The target was a UTRA domain-containing protein from Bacillales, possibly a single domain of the full protein, and the binder was a nanobody (VHH).

Target sequence: MRLLKLLQIYEVDGITPKHRSERFDFDEIQGQTFREMNPTEVGSPMILSGIHRYIPFKTTRVQAIDQDGLDFRVLTRNTIYHFEVYTDRKAT

Starting nanobody: QVQLVETGGGLVQPGGSLRLSCTASGFTSSDYYMHWVRQAPGKGLEWLSGINIILDRTFYADSVKGRFTISRDNAKNTLYLQMNSLQPDDTAVYFCAKSSLLRGLLEMDYWGQGTQVTVSS

Backbone model:
């Protein structure tokens, strides 16, 4: 289970910043770190929980995933989410 | 190995038209966006148009909207740019490029060698 910092949210044009959707005000969550509650998979929503504040966050169904090193990008029908990946250090 | 090869450039009079082609070869498993980008003499790179292959959606810069049309032939793995109403300011080297989900010029993973378009009276 990994941590994802939400760096930027885009319209599906891949460049225009997106500030809100029907389900959530993105200005309230951008820059925050979330626990990935389920493996992110095409065909399912992402389910995320804020680690510093209680902020539940659920996307619509994932359409595509791209990971390049620590950069983790997720396409839904209307939104691109750009995360930075962190490893949970508390594993023993 | 991904390779992009542009063709269809040339010399055209103002008001004329050209159709550029970009043939992709190699692995395409992470192909989310394909783009056209140009560089005029002594100028920086200018993004013109892109297509999101997953969503089948097209995008255009304001400078070319209405004059240029991006399209793709899936069977031939070929990207096209139809350019109409060309003017001297459209003179540039035109590049085909690929990116994942983001479209910034630094996000483009693969570039073709470019094709010269010259619009001259």
């Amino acid at each position: 289970m990994r941590l994802l910092k939400l760096l930027q949210i885009y319209e599906v044009d891949g460049i225009t910043p997106k500030h809100r959707s029907e389900r959530f005000d993105f200005d309230e969550i951008q820059g925050q770190t979330f626990r990935e509650m389920n493996p992110t998979e095409v065909g399912s929503p992402m389910i995320l929980s804020g680690i510093h504040r209680y902020i539940p966050f659920k996307t619509t169904r994932v359409q595509a995933i791209d990971q390049d090193g620590l950069d983790f990008r997720v396409l839904t029908r209307n939104t691109i989410y750009h995360f930075e990946v962190y490893t949970d250090r508390k594993a023993t | 190995q991904v390779q992009l090869v542009e063709t269809g450039g040339g010399l055209v009079q103002p008001g004329g038209s050209l159709r550029l082609s970009c043939t992709a070869s190699g692995f395409t498993s992470s192909d989310y966006y394909m783009h056209w980008v140009r560089q005029a003499p002594g100028k920086g790179l200018e993004w013109l148009s892109g297509i999101n292959i997953i969503l089948d959606r097209t995008f255009y810069a304001d400078s070319v909207k209405g004059r240029f049309t991006i399209s793709r032939d899936n069977a031939k793995n070929t990207l096209y740019l139809q350019m109409n109403s060309l003017q001297p300011d459209d003179t540039a080297v035109y590049f085909c490029a690929k990116s994942s989900l983001l479209r910034g010029l630094l996000e483009m993973d693969y570039w073709g060698q470019g094709t010269q378009v010259t619009v001259s009276s």

The site comprised target strand residues Q63, A64, D66, R73, L75, T76 and I80, and target loop residues V12 to I15, R77 and N78. Numbering runs sequentially along each chain, not by an antibody scheme, and residues are the binder's unless called the target's.

All structures and binding outcomes here were computed, not measured. Each mutant was made from, and compared with, the best design so far, called the parent sequence.

## Mutant 1: R57T and L102G

These swaps changed CDR2 and CDR3 of the starting nanobody, which could not be placed reliably on the target. With them, the predicted association deteriorated. The mutant had no dependable pose either, so no contacts could explain the result.

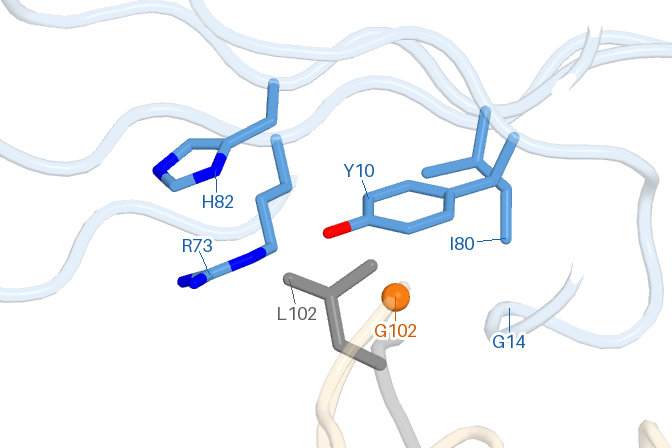
L102G beside target Y10, G14 and R73, with the old side chain gray, the new one orange and target residues blue. Dashes in these pictures mark polar contacts in a single prediction; the discussion ignores those that don't recur across predictions.

## Mutant 2: Y33D and I54S

Y33 in CDR1 and I54 in CDR2, whose contacts were unknown, became smaller and more polar. The swaps compromised predicted affinity. The pose remained uncertain, and so did the cause.

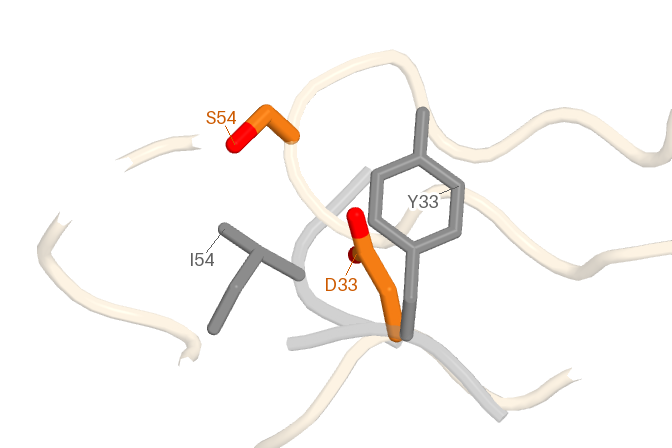
Y33D and I54S, with the old binder laid onto the new pose and no target residue near enough to draw.

## Mutant 3: I54V and L106G

I54 was shortened and L106 in CDR3 lost its side chain; neither had known partners. With these swaps, the modelled hold on the target tightened, and the mutant became the parent sequence. A credible pose emerged, with V54 against target Q63 and L75 and G106 making no lasting contact. Removing bulk may have let the loops settle, though either swap could have been responsible.

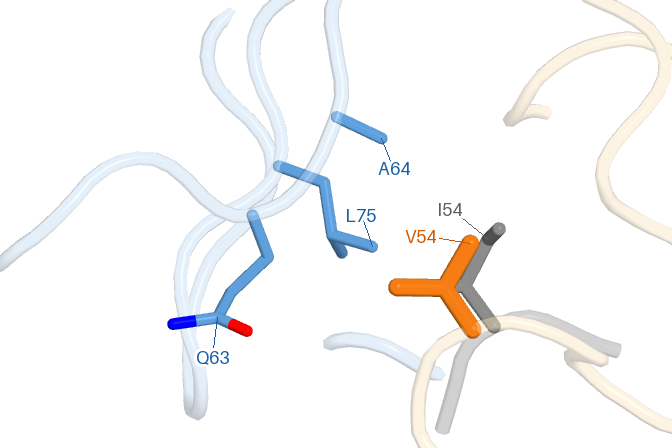
I54V beside target Q63, A64 and L75.

## Mutant 4: L55R and S100V

L55 in CDR2 had rested against target V12, Q63, L75 and R77, while S100 in CDR3 hydrogen-bonded to target D66. When they became arginine and valine, predicted binding worsened greatly, and no reliable pose remained. Arginine plausibly suited a partly nonpolar patch beside target R77 poorly, and valine lacks serine's hydrogen-bonding hydroxyl.

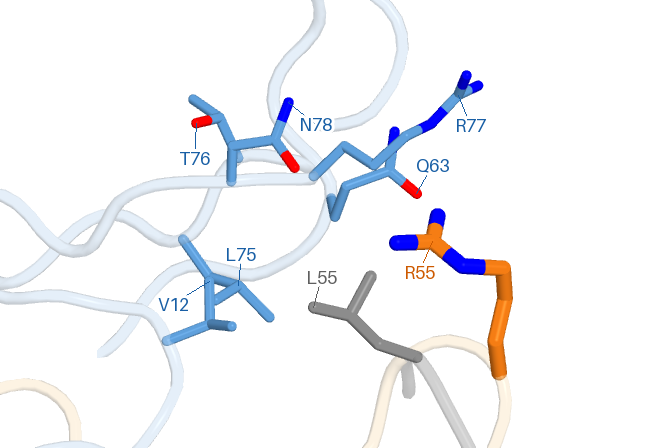
L55R laid onto the earlier pose, near target V12, Q63, L75 and R77.

## Mutant 5: N52L and L102S

N52 in CDR2 had only grazed target V12 and L75, while L102 lay against target Y10, G14 and R73. With leucine at 52 and serine at 102, the predicted association improved greatly, and both swaps entered the parent sequence.

L52 packed against target L75, a natural nonpolar pairing, and S102 kept the contact with target R73. R57 gained a hydrogen bond to the backbone of target R77, L101 met target D66, and L105 formed a backbone-to-backbone hydrogen bond with target D13. Meanwhile V54 lost its packing, and Y33 its bond to target D13. The gain may have come from this wider rearrangement, and neither swap could be credited alone.

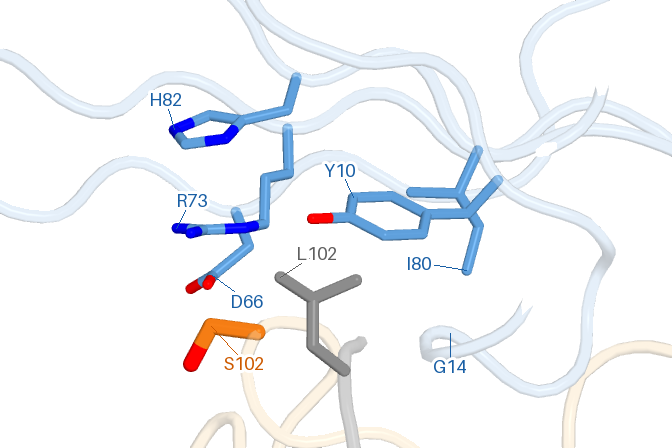
L102S beside target Y10, G14, D66 and R73.

## Mutant 6: V54L and L55K

V54 had brushed target Q63, A64 and L75, and L55 had packed against target Q63, L75 and R77. The swaps severely compromised predicted affinity, leaving no trustworthy pose. As in mutant 4, a positive charge near target R77 was a possible cause, though the larger residue at 54 may have contributed.

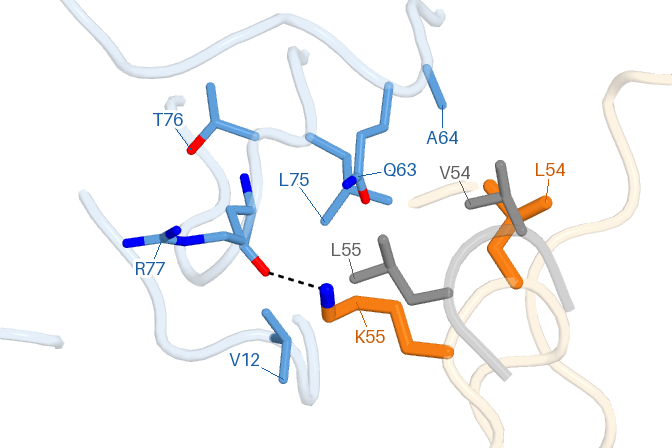
V54L and L55K near target Q63, A64, L75 and R77.

## Mutant 7: S100G and S102L

In CDR3, S100 had no stable partner, while S102 touched target R73. With glycine at 100 and leucine restored at 102, the modelled hold loosened sharply. L102 regained target Y10 and G14, and Y33, L101 and R103 made new hydrogen bonds. However, the bonds from R57 to target R77 and from L105 to target D13 disappeared, suggesting that these mattered more than the ones gained.

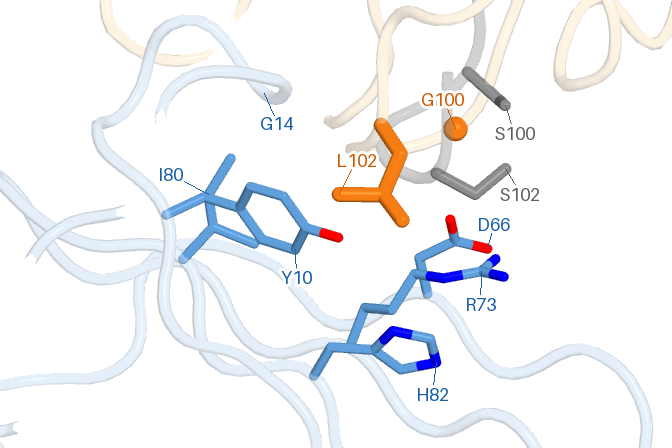
S100G and S102L near target Y10, G14, D66 and R73.

## Mutant 8: Y32F and L101F

Y32 in CDR1 had made no consistent contact, while L101 in CDR3 lay against target D66, L75 and I80. When both became phenylalanine, predicted binding held about level, and the parent sequence was kept. F101 additionally reached target A64, I65 and R73, and Y33 bonded to the backbone of target D13. There was apparently room for a ring, but broader contact brought no clear benefit.

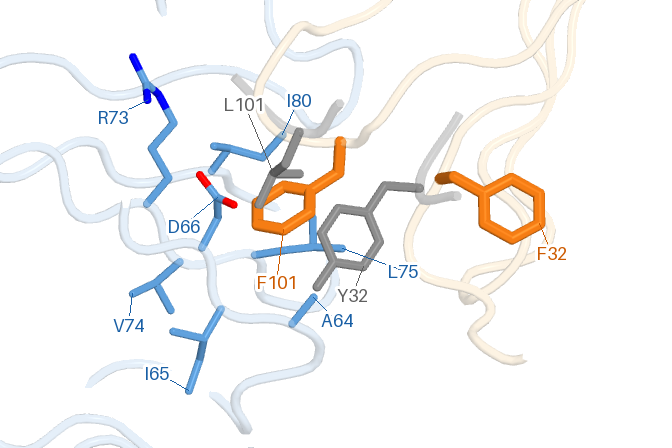
Y32F and L101F, with target A64, D66, R73, L75 and I80.

## Mutant 9: L55I and S102G

L55, against target Q63, L75 and R77, became its isomer, and S102, against target R73, lost its side chain. With these swaps, the predicted association deteriorated severely and the pose became uncertain. Isoleucine branches nearer the backbone and may have fitted poorly, but glycine at 102 could equally have unsettled CDR3.

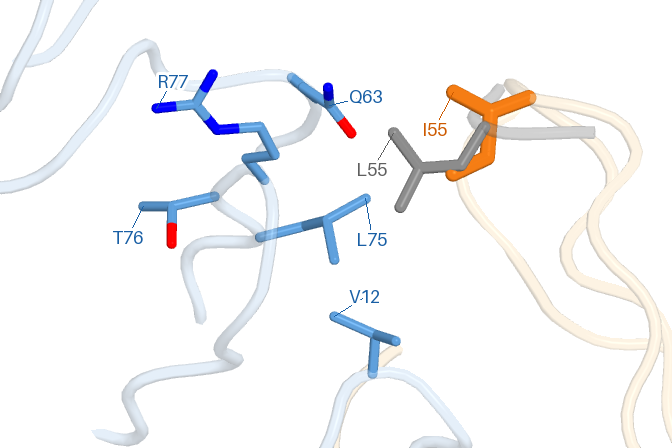
L55I beside target V12, Q63, L75 and R77.

## Mutant 10: S29K and L52I

S29 in CDR1 had lacked a steady partner, and L52 had leaned on target L75. The swaps compromised predicted affinity. K29 only skimmed target I65 and D66, while I52 packed against target V12 instead. F59 lost target D13 and L101 lost target I80, so the altered branching at 52 may have shifted the binder.

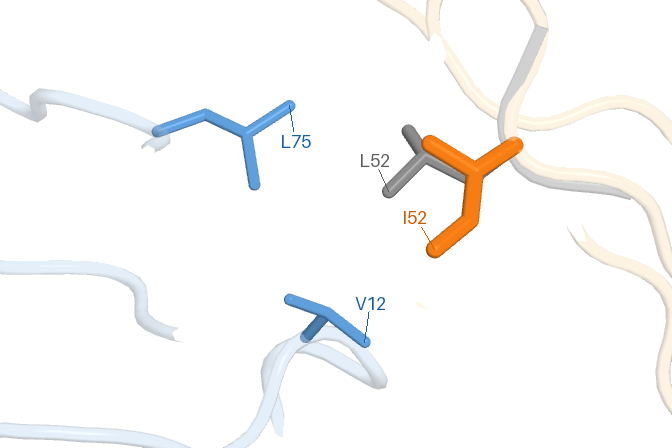
L52I beside target V12 and L75.

## Mutant 11: Y32I and L55Y

Y32 had no regular contact, whereas L55 sat against target Q63, L75 and R77. With isoleucine and tyrosine in their places, the modelled hold loosened drastically, and no convincing pose was found. Tyrosine may have been too large at 55, although an effect of I32 on CDR1 could not be excluded.

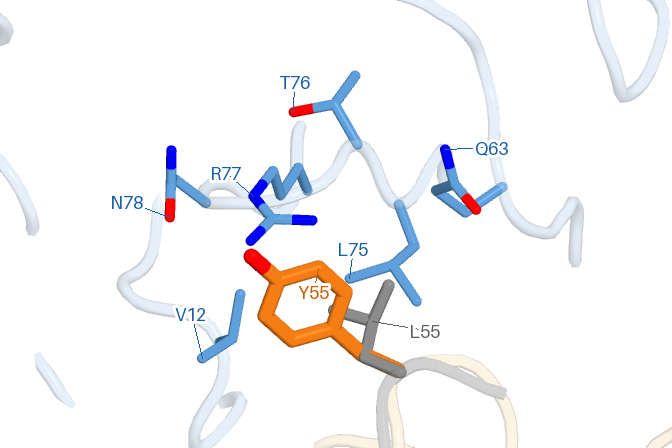
L55Y laid onto the earlier pose, near target Q63, L75 and R77.

## Mutant 12: L101F and S102G

L101 had contacted target D66, L75 and I80, and S102 target R73. When they became phenylalanine and glycine, predicted binding worsened greatly. F101 again spread across the strands, but G102 made no lasting contact. Y33 and L105 lost their grip on target D13, which new contacts by R57 and R103 did not offset. Since mutant 8 had tolerated F101, glycine was the likelier cause, perhaps through added loop flexibility.

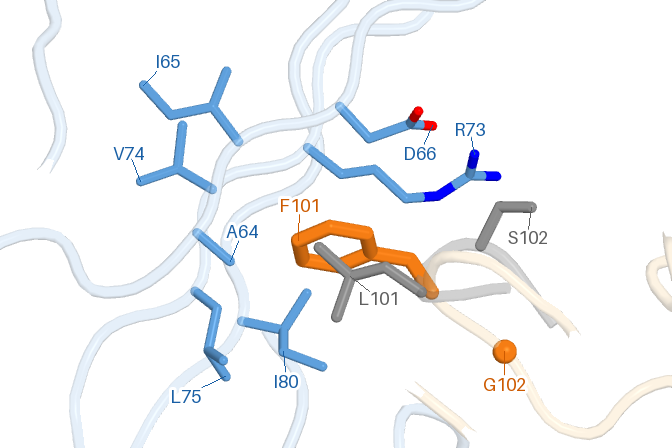
L101F and S102G near target D66, R73, L75 and I80.

## Mutant 13: D31G and S100D

Neither D31 in CDR1 nor S100 in CDR3 had engaged the target steadily. With these swaps, the predicted association improved, and the mutant became the parent sequence. G31 just grazed target A64, D100 sat near the like-charged target D66, and L101 lost target I80. These contacts did not explain the gain, since neighboring negative charges normally repel.

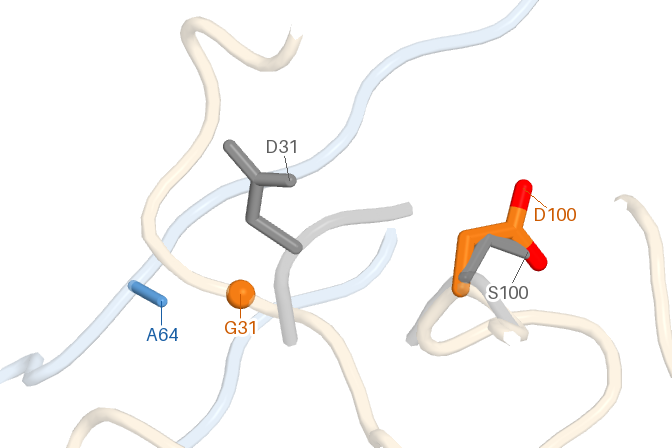
D31G and S100D with target A64, the old binder laid onto the new pose.

## Mutant 14: L52V and L105G

L52 had packed against target L75, while L105 in CDR3 both touched target D13 and bonded to its backbone. The swaps severely compromised predicted affinity, and the binder could no longer be placed reliably. Valine may have been too short to reach target L75. Glycine can still form backbone bonds, but it offers no side-chain packing and may have left the loop too mobile.

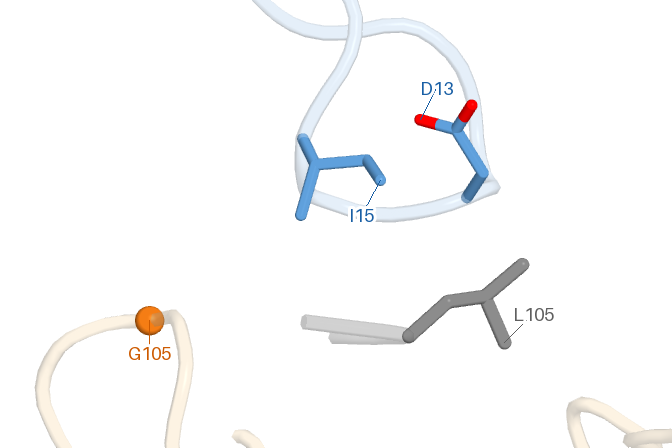
L105G laid onto the earlier pose, near target D13 and I15.

## Mutant 15: R57E and G104T

R57 had lain against target V12 and bonded to the backbone of target R77; G104 in CDR3 had brushed target D13 and G14. With these swaps, the modelled hold loosened sharply. E57 scarcely reached target V12, T104 grazed target I15, and L105 lost target D13. Glutamate cannot replace arginine as a hydrogen-bond donor, and threonine may have distorted the loop beside L105.

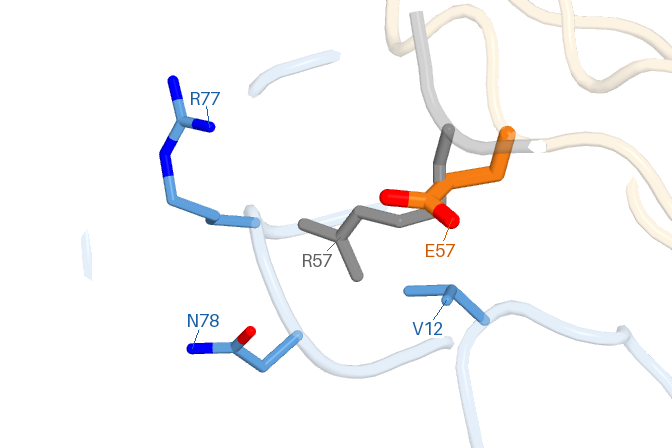
R57E beside target V12, R77 and N78.

## Mutant 16: L101P and G106L

In this parent sequence, L101 rested on target R73 and G106 lightly touched target I15. When they became proline and leucine, predicted binding worsened greatly, with no dependable pose. Proline restricts the backbone and lacks an amide hydrogen, so it may have bent CDR3 out of shape, though its effect was not isolated.

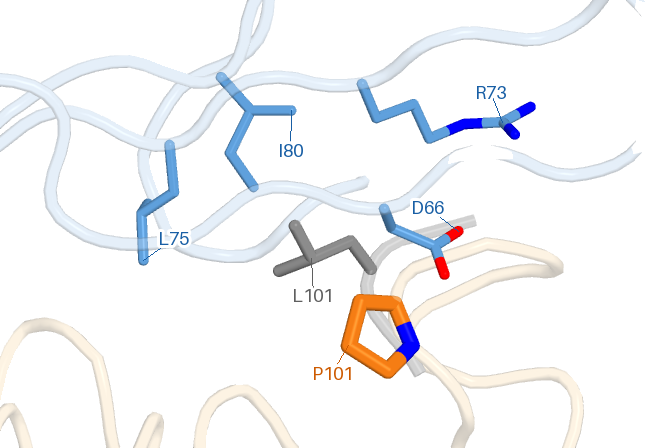
L101P laid onto the earlier pose, near target D66, R73, L75 and I80.

## Mutant 17: S102L and G106L

S102 had contacted target R73, and G106 had skimmed target I15. With leucine at both, the predicted association seemed to hold, and the parent sequence stayed. L102 lay along target D66, Q67, D68, D71 and R73, and both it and L101 gained backbone hydrogen bonds, without net benefit. L106 still only brushed target I15, and its tolerance here pointed toward proline as the problem in mutant 16. The contrast with mutant 7 suggested that the effect of L102 depended on the surrounding sequence.

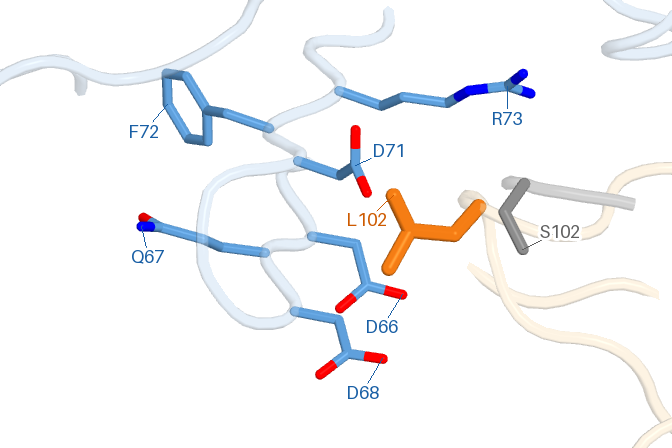
S102L beside target D66, Q67, D68, D71 and R73.

## Mutant 18: L52N and R57T

L52 had met target L75, and R57 had engaged target V12 and the backbone of target R77. The swaps greatly compromised predicted affinity. N52 and T57 made only glancing contacts, and extra packing by V54 and L55 did not compensate. Losing nonpolar packing and a hydrogen bond together probably weakened the anchoring of CDR2.

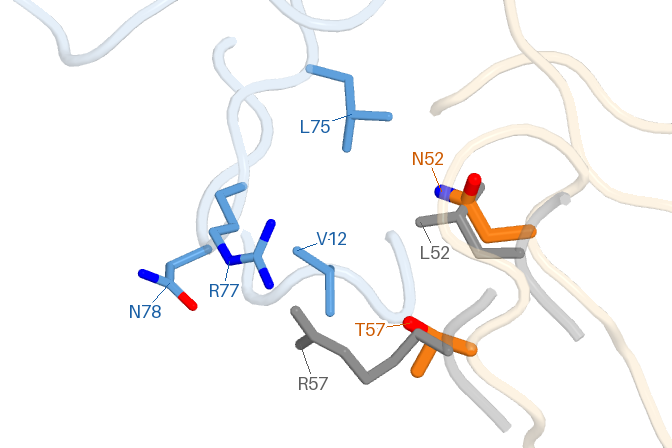
L52N and R57T near target V12, L75, R77 and N78.

## Mutant 19: G31F and R57Q

G31 had barely reached target A64, while R57 spanned target V12 and R77. With these swaps, the modelled hold loosened drastically, leaving the pose unresolved. Phenylalanine may have crowded the target strand, or the shorter, neutral glutamine may have failed to keep arginine's contacts.

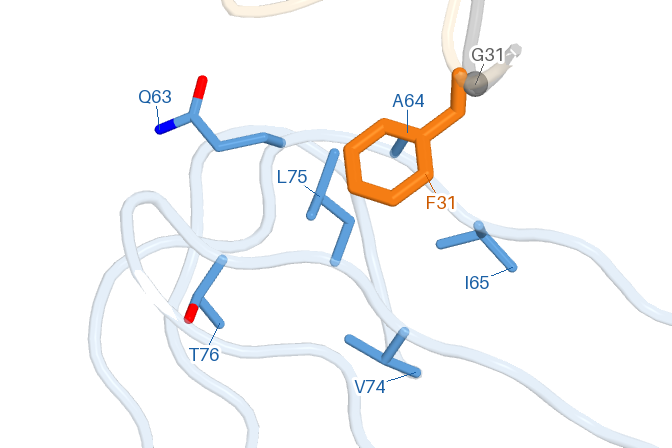
G31F laid onto the earlier pose, near target Q63, A64, I65 and L75.

## The resulting design

The best design was mutant 13, carrying D31G, N52L, I54V, S100D, L102S and L106G. It was predicted to bind far better than the starting nanobody, although its modelled interface was only moderately confident.

Final sequence: QVQLVETGGGLVQPGGSLRLSCTASGFTSSGYYMHWVRQAPGKGLEWLSGILIVLDRTFYADSVKGRFTISRDNAKNTLYLQMNSLQPDDTAVYFCAKSDLSRGLGEMDYWGQGTQVTVSS

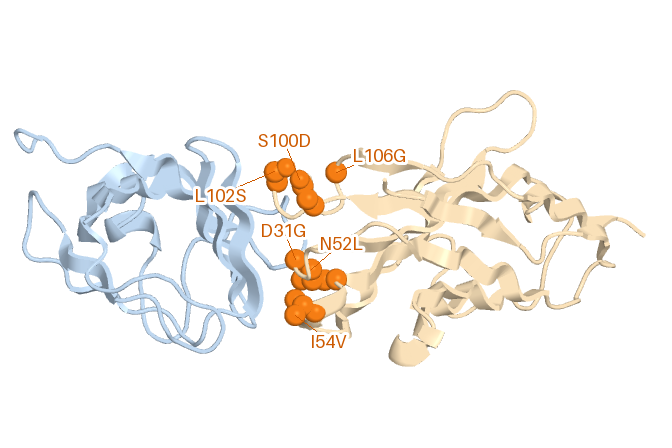
The final complex, with the target pale blue, the binder pale orange and side chains that differ from the start as orange spheres.

## What this target wants

In CDR2, the predictions favored leucine at 52 against target L75, leucine at 55 against target Q63, L75 and R77, and arginine at 57 to lie on target V12 and bond to the backbone of target R77. The aromatic Y33 and F59 covered target V12 and D13, with Y33 also bonding to the backbone there.

In CDR3, they favored leucine at 105, with its packing and backbone bond to target D13, a large nonpolar residue at 101, and serine at 102 beside target R73, where leucine was tolerated in one setting. G31 with D100, and V54 with G106, were favored as pairs, with individual contributions unresolved.

Because every mutant carried two swaps, the warnings are tentative. The predictions disfavored positive charge or a ring at 55, shorter or differently branched residues at 52, every tested replacement of R57, proline at 101, and glycine at 102 or 105. Overall, they favored keeping the bonds to the target backbone at D13 and R77 over adding contacts elsewhere.